# Mutating a nanobody against profilin

The target is profilin from Bdelloidea: MSGWDQYITNLTSQGITHAGIFGADGSRWAASPNFPNIDNIRDELPKAFSSSPSGILVNGEKYIFIRSAENFAILRKSADGMVVVKLNQAYIVSIGVNQKPEMIIGATSKMGEYLKNCGF

The starting nanobody, numbered sequentially along its chain: QVQLQESGGGLVQPGGSLRLSCAASGFTRALVAMGWFRQAPGKEREFVAASYPFLGTTNYADSVKGRFTISTDNAKNTVYLQMNSLNSGDTAVYYCAALQGPGGDITYEESYDYWGQGTQVTVSS

Backbone model:
């Protein structure tokens, strides 16, 4: 079991439905059970932070871009929320089934700030 | 560069207690994990205890569970190992280790980036 799995458990134990950490190269560092597939994750996650931000495809379904700041992005699909936190080497992705982004952004952003301070 | 300096080792009678300290200096980034390993004469170095500072979770080798406690003092940039109910099997050089790299299993010594010089603990019968 990798040390990254404990960070995923930290997020899901706070009620977040799906959580994952993915390297900027597209590698999977850790993810919760049944984390939905993001095809071509290396190209998809950066879309929310581009100069012309767009949605992210998750299991073939589009999460609509809502807003972003330098280090995080908020997306939605119907009643589901998605928060992506950008690190130097990776992304933290939290998806909340029937959870608005504001219910999941706090925990995800706190973890992102910590990991970024660790040099990730 | 990070430097780790252990202290608190010494000679103790069976059943006694010691508290080891590991002072960290030169840190430019937060640590992912910190741990303690030990090496008895003629044996390979083995895992003792570790923690993830942000998560607050801890891991212990089976041989020390219930007797040893790992803790931290954020203000002093120091990790501690409280060792109670010591027996002759605990005689070893104890090493502090720190992880800054990507996550890995912190019970394996290969996961750690920095190591201290070690402090001797001797439990004499």
């Amino acid at each position: 079991m990798s040390g990254w799995d404990q960070y995923i458990t930290n997020l899901t134990s706070q009620g977040i439905t799906h959580a994952g950490i993915f390297g900027a190269d597209g590698s999977r560092w850790a993810a919760s059970p049944n984390f939905p597939n993001i095809d071509n994750i290396r190209d998809e996650l950066p879309k929310a932070f581009s100069s012309s931000p767009s949605g992210i495809l998750v299991n073939g379904e589009k999460y609509i871009f809502i807003r972003s700041a330098e280090n995080f992005a908020i997306l939605r699909k119907s009643a589901d929320g998605m928060v992506v936190v950008k690190l130097n080497q990776a992304y933290i992705v939290s998806i909340g089934v029937n959870q608005k982004p504001e219910m999941i952004i706090g925990a995800t952003s706190k973890m992102g700030e910590y990991l970024k301070n660790c040099g990730f | 560069q990070v430097q780790l300096q252990e202290s608190g080792g010494g000679l103790v009678q069976p059943g006694g207690s010691l508290r080891l300290s590991c002072a960290a200096s030169g840190f430019t980034r937060a640590l992912v994990a910190m741990g303690w390993f030990r090496q008895a004469p003629g044996k390979e170095r083995e895992f003792v205890a570790a923690s993830y500072p942000f998560l607050g979770t801890t891991n212990y080798a089976d041989s020390v569970k219930g007797r040893f406690t790992i803790s931290t003092d954020n203000a002093k940039n120091t990790v501690y190992l409280q060792m109670n109910s010591l027996n002759s099997g605990d005689t070893a050089v104890y090493y502090c280790a720190a992880l800054q790299g990507p996550g890995g299993d912190i019970t394996y010594e290969e996961s750690y980036d920095y190591w201290g010089q070690g402090t001797q603990v001797t439990v004499s019968s």

Every structure and binding outcome described here is a computational prediction, not a measurement.

## Arg29Ile/Leu55Gln

Consider Arg29Ile/Leu55Gln in the starting nanobody, our first template. Does it raise, lower, or preserve predicted binding? It lowers it.

The mutant removes a positive charge from the CDR1 loop and makes a hydrophobic CDR2 position polar. Neither it nor the template can be placed reliably on profilin, so contacts cannot explain the loss. The template stays unchanged.

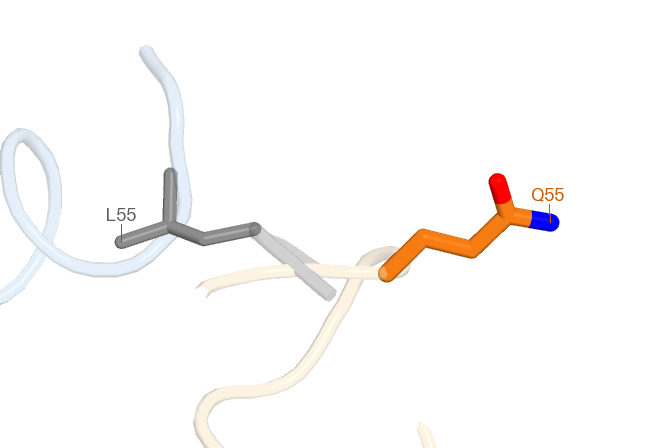
Leu55Gln is shown with the old side chain gray and the new one orange; target residues, blue in close-ups, are too distant to appear here. In every panel, a dashed line is a polar contact in that particular model; the description keeps to bonds found in a majority of the models.

## Phe54Arg

True or false: relative to the template, Phe54Arg is predicted to favor binding. False; it is expected to disfavor binding.

An aromatic ring in CDR2 gives way to a flexible, charged side chain. With no dependable binding geometry for either design, the loss cannot be traced to a contact. The template keeps Phe54.

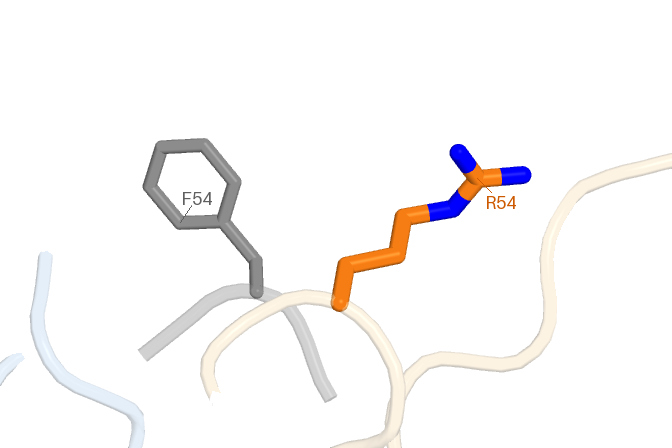
Phe54Arg, with no target residue near enough to draw.

## Gly104Arg

Would the Gly104Arg mutant bind more weakly than the template, or more strongly? More strongly, the prediction says.

The nanobody now takes up a well-defined position, with the new CDR3 arginine grazing profilin's Gly3. So light a contact hardly explains the gain, and replacing a flexible glycine may also restrict the loop to a more useful shape. This mutant becomes the template.

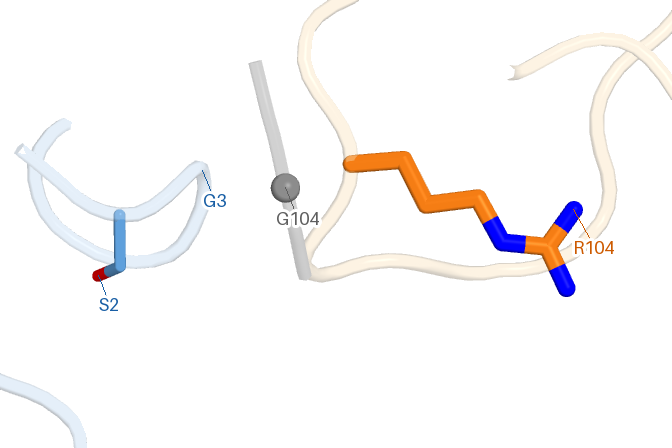
Gly104Arg beside target residues Ser2 and Gly3.

## Tyr52Ser/Phe54Leu

Is this binder improved by Tyr52Ser/Phe54Leu? It appears not; predicted binding worsens sharply.

In the template's CDR2, Tyr52 lies against profilin's Gln6 and hydrogen-bonds to it, while Phe54 rests on the target's helical residues Lys110, Met111 and Tyr114. The mutant has no reliable placement. Serine is probably too short to replace the tyrosine, and leucine lacks a broad, flat face, but this pair cannot show which loss matters more. Both mutations are dropped.

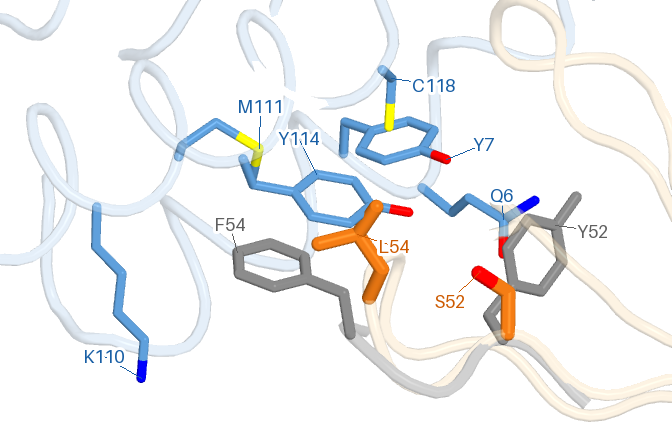
Tyr52Ser/Phe54Leu with target residues Gln6, Tyr7, Lys110, Met111, Tyr114 and Cys118.

## Phe54Leu/Gln100Thr

Consider Phe54Leu/Gln100Thr. Does it raise, lower, or preserve modelled binding? It lowers it greatly.

The template's Gln100, in CDR3, only brushes profilin's Cys118, whereas Phe54 sits against target residues Lys110, Met111 and Tyr114. With both changed, the binding geometry becomes uncertain. Suspicion falls on Phe54Leu, shared with the previous mutant, although neither pair isolates it. The template stands.

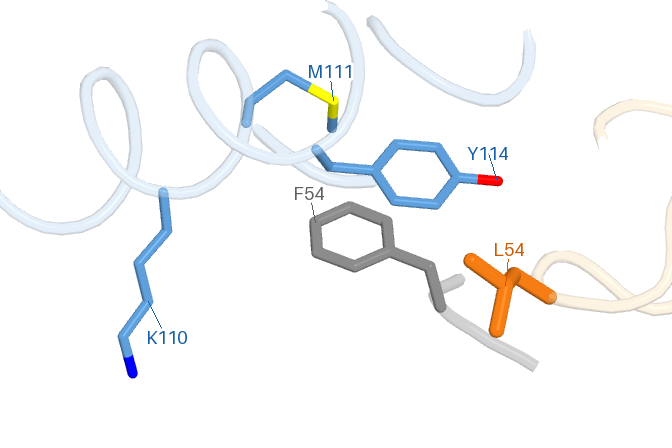
Phe54Leu with target residues Lys110, Met111 and Tyr114.

## Gly101Arg

True or false: relative to the template, Gly101Arg is expected to favor binding. True.

Neither the glycine nor the arginine at this CDR3 position holds a consistent contact with profilin, so direct contacts do not explain the gain. A change in loop flexibility or charge may be responsible. Arg101 joins Arg104 in the template.

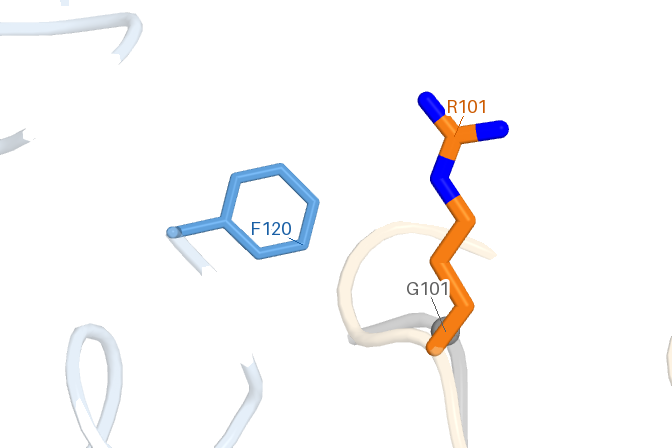
Gly101Arg near target residue Phe120.

## Pro53Leu

Would the Pro53Leu mutant bind more weakly than the template, or more strongly? More weakly, according to the prediction.

Neither residue at this CDR2 position engages profilin steadily, but contacts shift elsewhere. The binder's Ala30 gains packing and a backbone-to-backbone hydrogen bond with target Asn117, and its Leu31 backbone bonds to target Tyr114. Meanwhile, binder Arg29 loses its hydrogen bond to the backbone of target Cys118, and binder Pro102 comes away from target Leu115 and Cys118. Removing the rigid proline may alter how the nanobody sits. The template keeps Pro53.

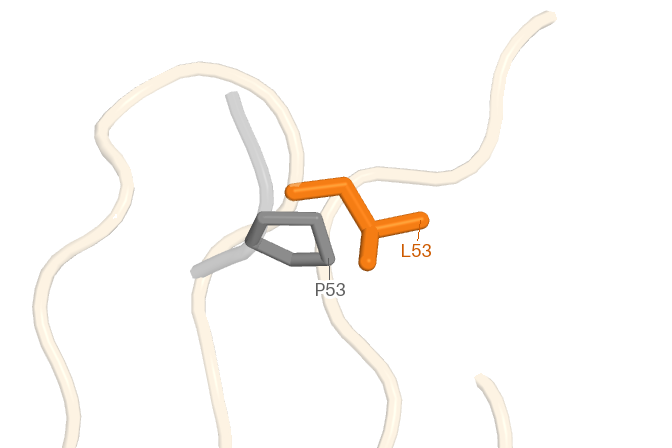
Pro53Leu, with no target residue within drawing distance.

## Val32Tyr/Phe54Ile

Is this binder improved by Val32Tyr/Phe54Ile? It appears not; computed binding is far worse.

The template's Val32, in CDR1, nestles against profilin's Cys118, along from the helical patch that Phe54 covers. The mutant cannot be positioned with confidence. Tyrosine may be too bulky for the valine's place, and branched isoleucine may fit poorly where a ring lies, but the two effects cannot be separated. Neither mutation is kept.

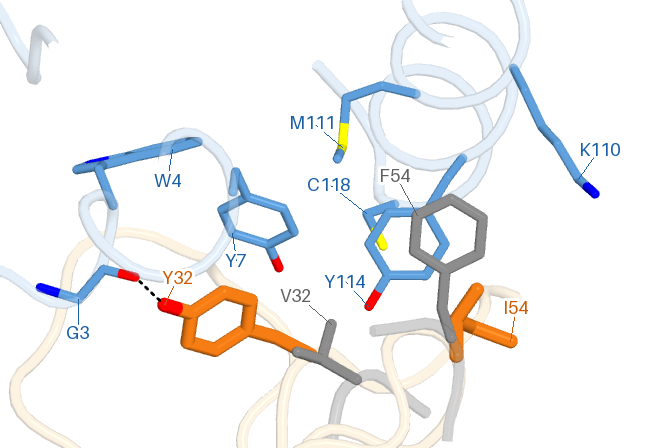
Val32Tyr/Phe54Ile with target residues including Tyr7, Met111, Tyr114 and Cys118.

## Gly103Ala

Consider Gly103Ala. Does it raise, lower, or preserve predicted binding? It raises it.

This CDR3 glycine skims profilin's Gly3, Trp4 and Tyr7, and the alanine skims Gly3 and Gln6. Binder Ala30 gains packing and a backbone hydrogen bond with target Asn117. Binder Arg29 trades its bond to the target's Cys118 backbone for contact with Gly119, and binder Pro102 leaves target Leu115 and Cys118.

Much the same shift accompanies Pro53Leu, with the opposite outcome, so it cannot by itself explain the gain. The added methyl group may steady CDR3. Ala103 enters the template.

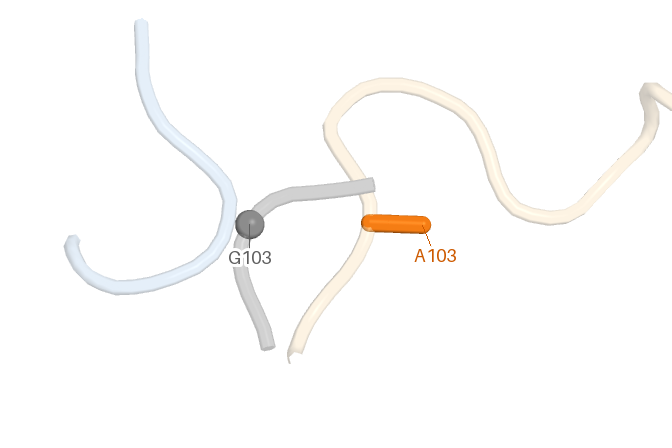
Gly103Ala, with no target residue close enough to show.

## Phe54Met

True or false: relative to the template, Phe54Met is predicted to favor binding. False; it is expected to disfavor binding strongly.

The phenylalanine's contacts with profilin's Lys110, Met111 and Tyr114 give way to an uncertain placement of the whole nanobody. Methionine is also hydrophobic, which suggests that this patch needs the shape and rigidity of a ring as well as a nonpolar surface. Phe54 stays.

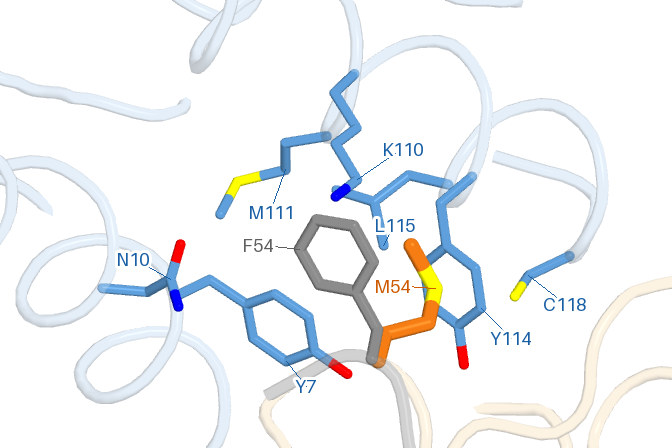
Phe54Met with target residues including Lys110, Met111 and Tyr114.

## Gln100Arg

Would the Gln100Arg mutant bind more weakly than the template, or more strongly? Probably neither; the predictions are roughly equal.

The glutamine lightly touches profilin's Cys118 and Phe120, while the arginine grazes only Phe120. Binder Phe54 picks up a contact with target Tyr7, without evident benefit. A positive charge seems to offer little at this peripheral position, and the template keeps Gln100.

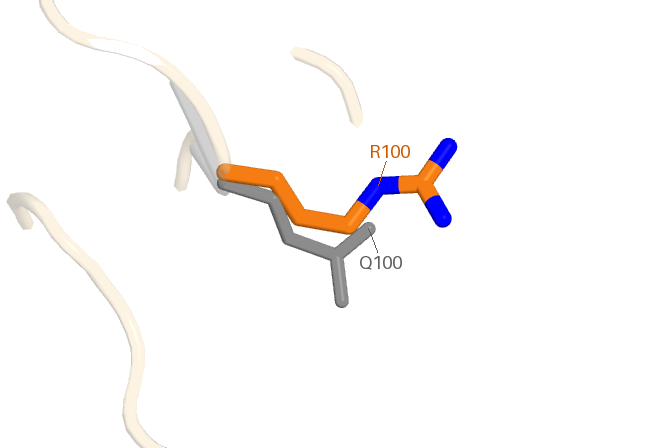
Gln100Arg, with no target residue near enough to appear.

## Leu55Asn

Is this binder improved by Leu55Asn? It appears not; modelled binding falls steeply.

Leu55 in CDR2 lies against Gln6, Tyr7 and Asn10 on profilin's N-terminal helix, and with asparagine the nanobody loses its defined position. Although two of those partners are polar, leucine probably covers their carbon portions and the tyrosine ring, a job poorly suited to an amide of similar size. Leu55 is retained.

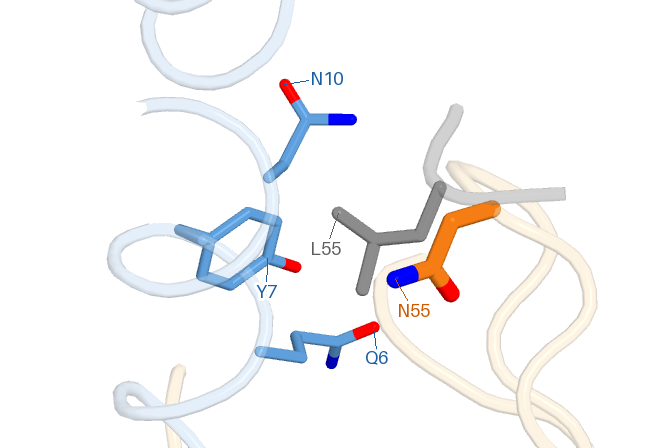
Leu55Asn with target residues Gln6, Tyr7 and Asn10.

## Asp113Ala

Consider Asp113Ala. Does it raise, lower, or preserve computed binding? It raises it.

This position near the end of CDR3 has no lasting contact with profilin before or after the change. The effect is presumably indirect, perhaps through loop shape or the removal of a negative charge. Ala113 is carried forward.

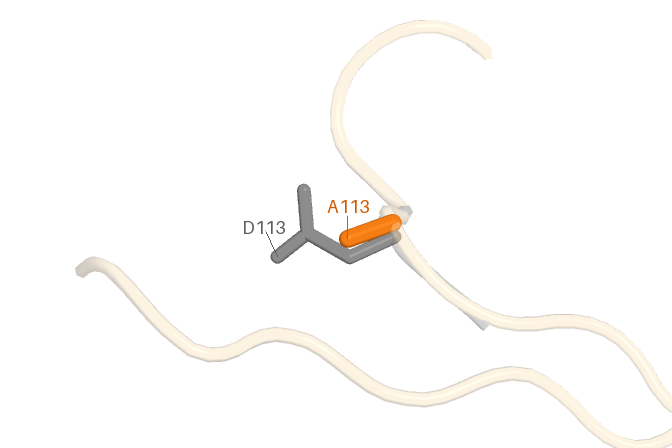
Asp113Ala, with the target too distant to draw.

## Tyr108Arg

True or false: relative to the template, Tyr108Arg is expected to favor binding. False; predicted binding is essentially unaffected.

Neither side chain at this CDR3 position makes a steady contact with profilin. Together with Gln100Arg, this suggests that simply making the nanobody more positive is not enough. The template keeps Tyr108.

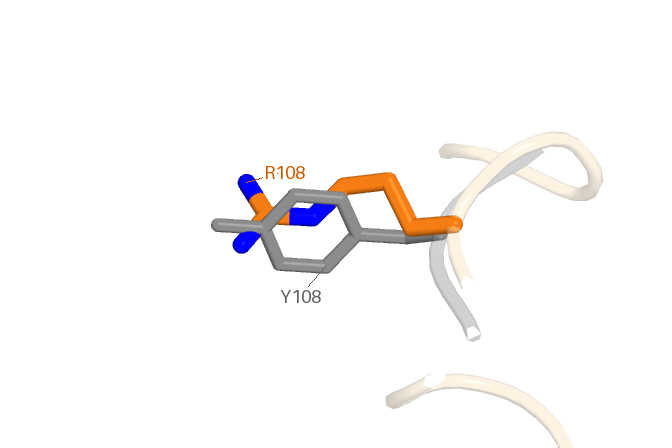
Tyr108Arg, with no target residue in drawing range.

## Leu55Trp

Would the Leu55Trp mutant bind more weakly than the template, or more strongly? Much more weakly, the prediction says.

Leucine fits against profilin's Gln6, Tyr7 and Asn10, whereas tryptophan leaves the complex without a trustworthy geometry. Its double ring may be too large for the space. Since polar asparagine also fares badly, the site seems to call for both moderate size and nonpolar character. Leu55 stays.

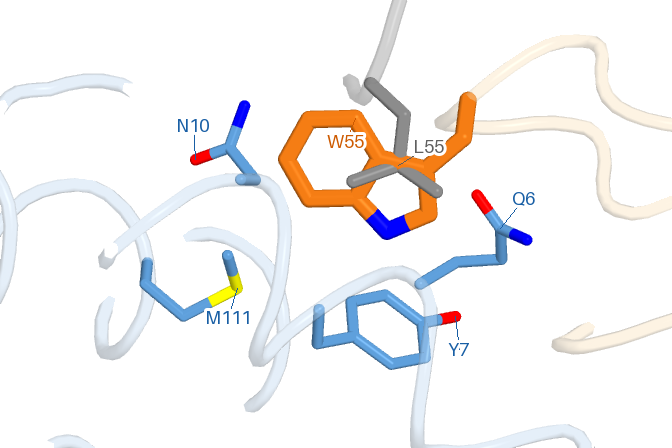
Leu55Trp with target residues Gln6, Tyr7, Asn10 and Met111.

## Ala30Tyr

Is this binder improved by Ala30Tyr? It appears not; predicted binding hardly changes.

Ala30 in CDR1 touches profilin's Asn117 and Cys118, and its backbone hydrogen-bonds to that of Asn117. Tyrosine preserves all of this and also reaches target Tyr114. The useful interaction here may be the backbone bond, which either residue can supply. The template keeps Ala30.

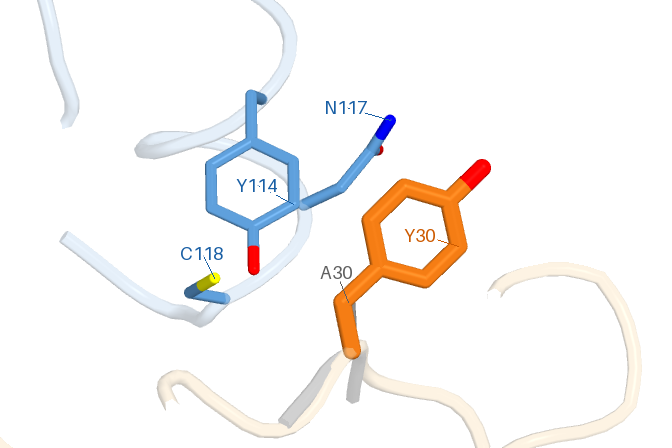
Ala30Tyr with target residues Tyr114, Asn117 and Cys118.

## Phe54Leu

Consider Phe54Leu on its own. Does it raise, lower, or preserve modelled binding? It lowers it severely.

Without the ring against profilin's Lys110, Met111 and Tyr114, the nanobody again has no dependable placement. This mutation alone could therefore account for the losses in the two earlier pairs containing it, though that does not show Tyr52Ser or Gln100Thr to be harmless. Phe54 remains.

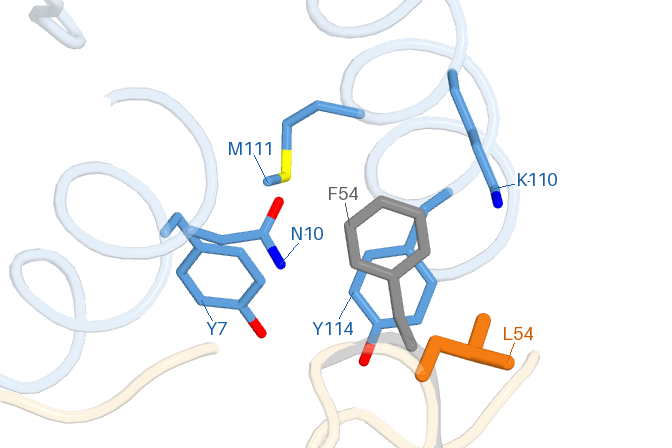
Phe54Leu with target residues Tyr7, Asn10, Lys110, Met111 and Tyr114.

## Pro53Leu/Gln100Leu

True or false: relative to the template, Pro53Leu/Gln100Leu is predicted to favor binding. True.

Leu53 just reaches profilin's Tyr114, where the proline has no steady contact, and Leu100 brushes target Phe120 as the glutamine does. Leucine may suit these aromatic neighbors, but such faint contacts explain little. Pro53Leu alone is unfavorable in an earlier template, so the gain could come from Leu100, from the pairing, or from the changed background. Both mutations are kept.

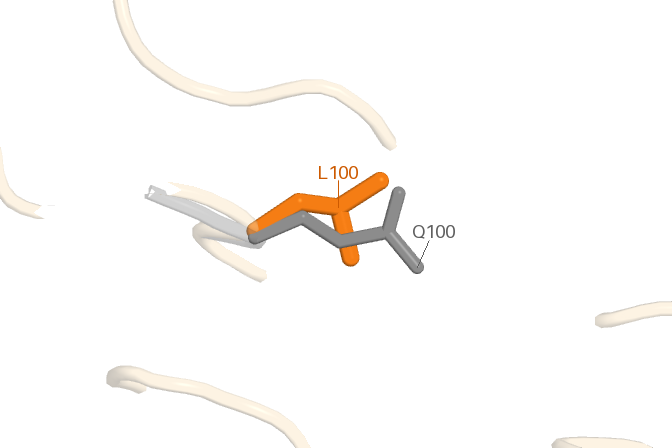
Gln100Leu, with no target residue close enough to draw.

## The final design and what profilin wants

The best design carries Pro53Leu/Gln100Leu/Gly101Arg/Gly103Ala/Gly104Arg/Asp113Ala. It has a confidently modelled interface and is predicted to bind far better than the start.

Its sequence: QVQLQESGGGLVQPGGSLRLSCAASGFTRALVAMGWFRQAPGKEREFVAASYLFLGTTNYADSVKGRFTISTDNAKNTVYLQMNSLNSGDTAVYYCAALLRPARDITYEESYAYWGQGTQVTVSS

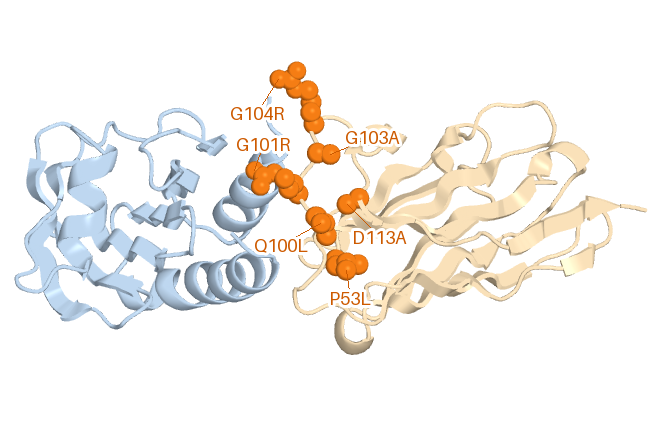
The whole final complex, with profilin pale blue, the nanobody pale orange and the side chains that differ from the start as orange spheres.

The predictions favor a binder that spans the helices near profilin's two ends, with CDR2 at the heart of the interface. Binder position 54 wants phenylalanine against target Lys110, Met111 and Tyr114, and position 55 wants a medium-sized nonpolar side chain, leucine, against target Gln6, Tyr7 and Asn10. The binder's Tyr52 and Thr57 add hydrogen bonds to that same Gln6.

In CDR1, the backbones of Ala30 and Leu31 bond to target Asn117 and Tyr114 respectively, while Arg29, Ala30 and Val32 gather around target Cys118. Position 30 accepts alanine or tyrosine.

In CDR3, Pro102 lies against target Gly3, Trp4, Tyr7 and Phe120. Around it, the predictions prefer Arg101, Ala103 and Arg104 to glycines, possibly because they stiffen the loop. In the final complex, Arg101 rests on target Phe120 and Arg104 on target Met1. Binder Ala113 and the Leu53/Leu100 pair are also favored, despite little or no direct contact.

The predictions argue most strongly against replacing the binder's Phe54, even with hydrophobic leucine or methionine, and against making position 55 polar or very bulky. Extra arginines at binder positions 100 and 108 bring no expected gain.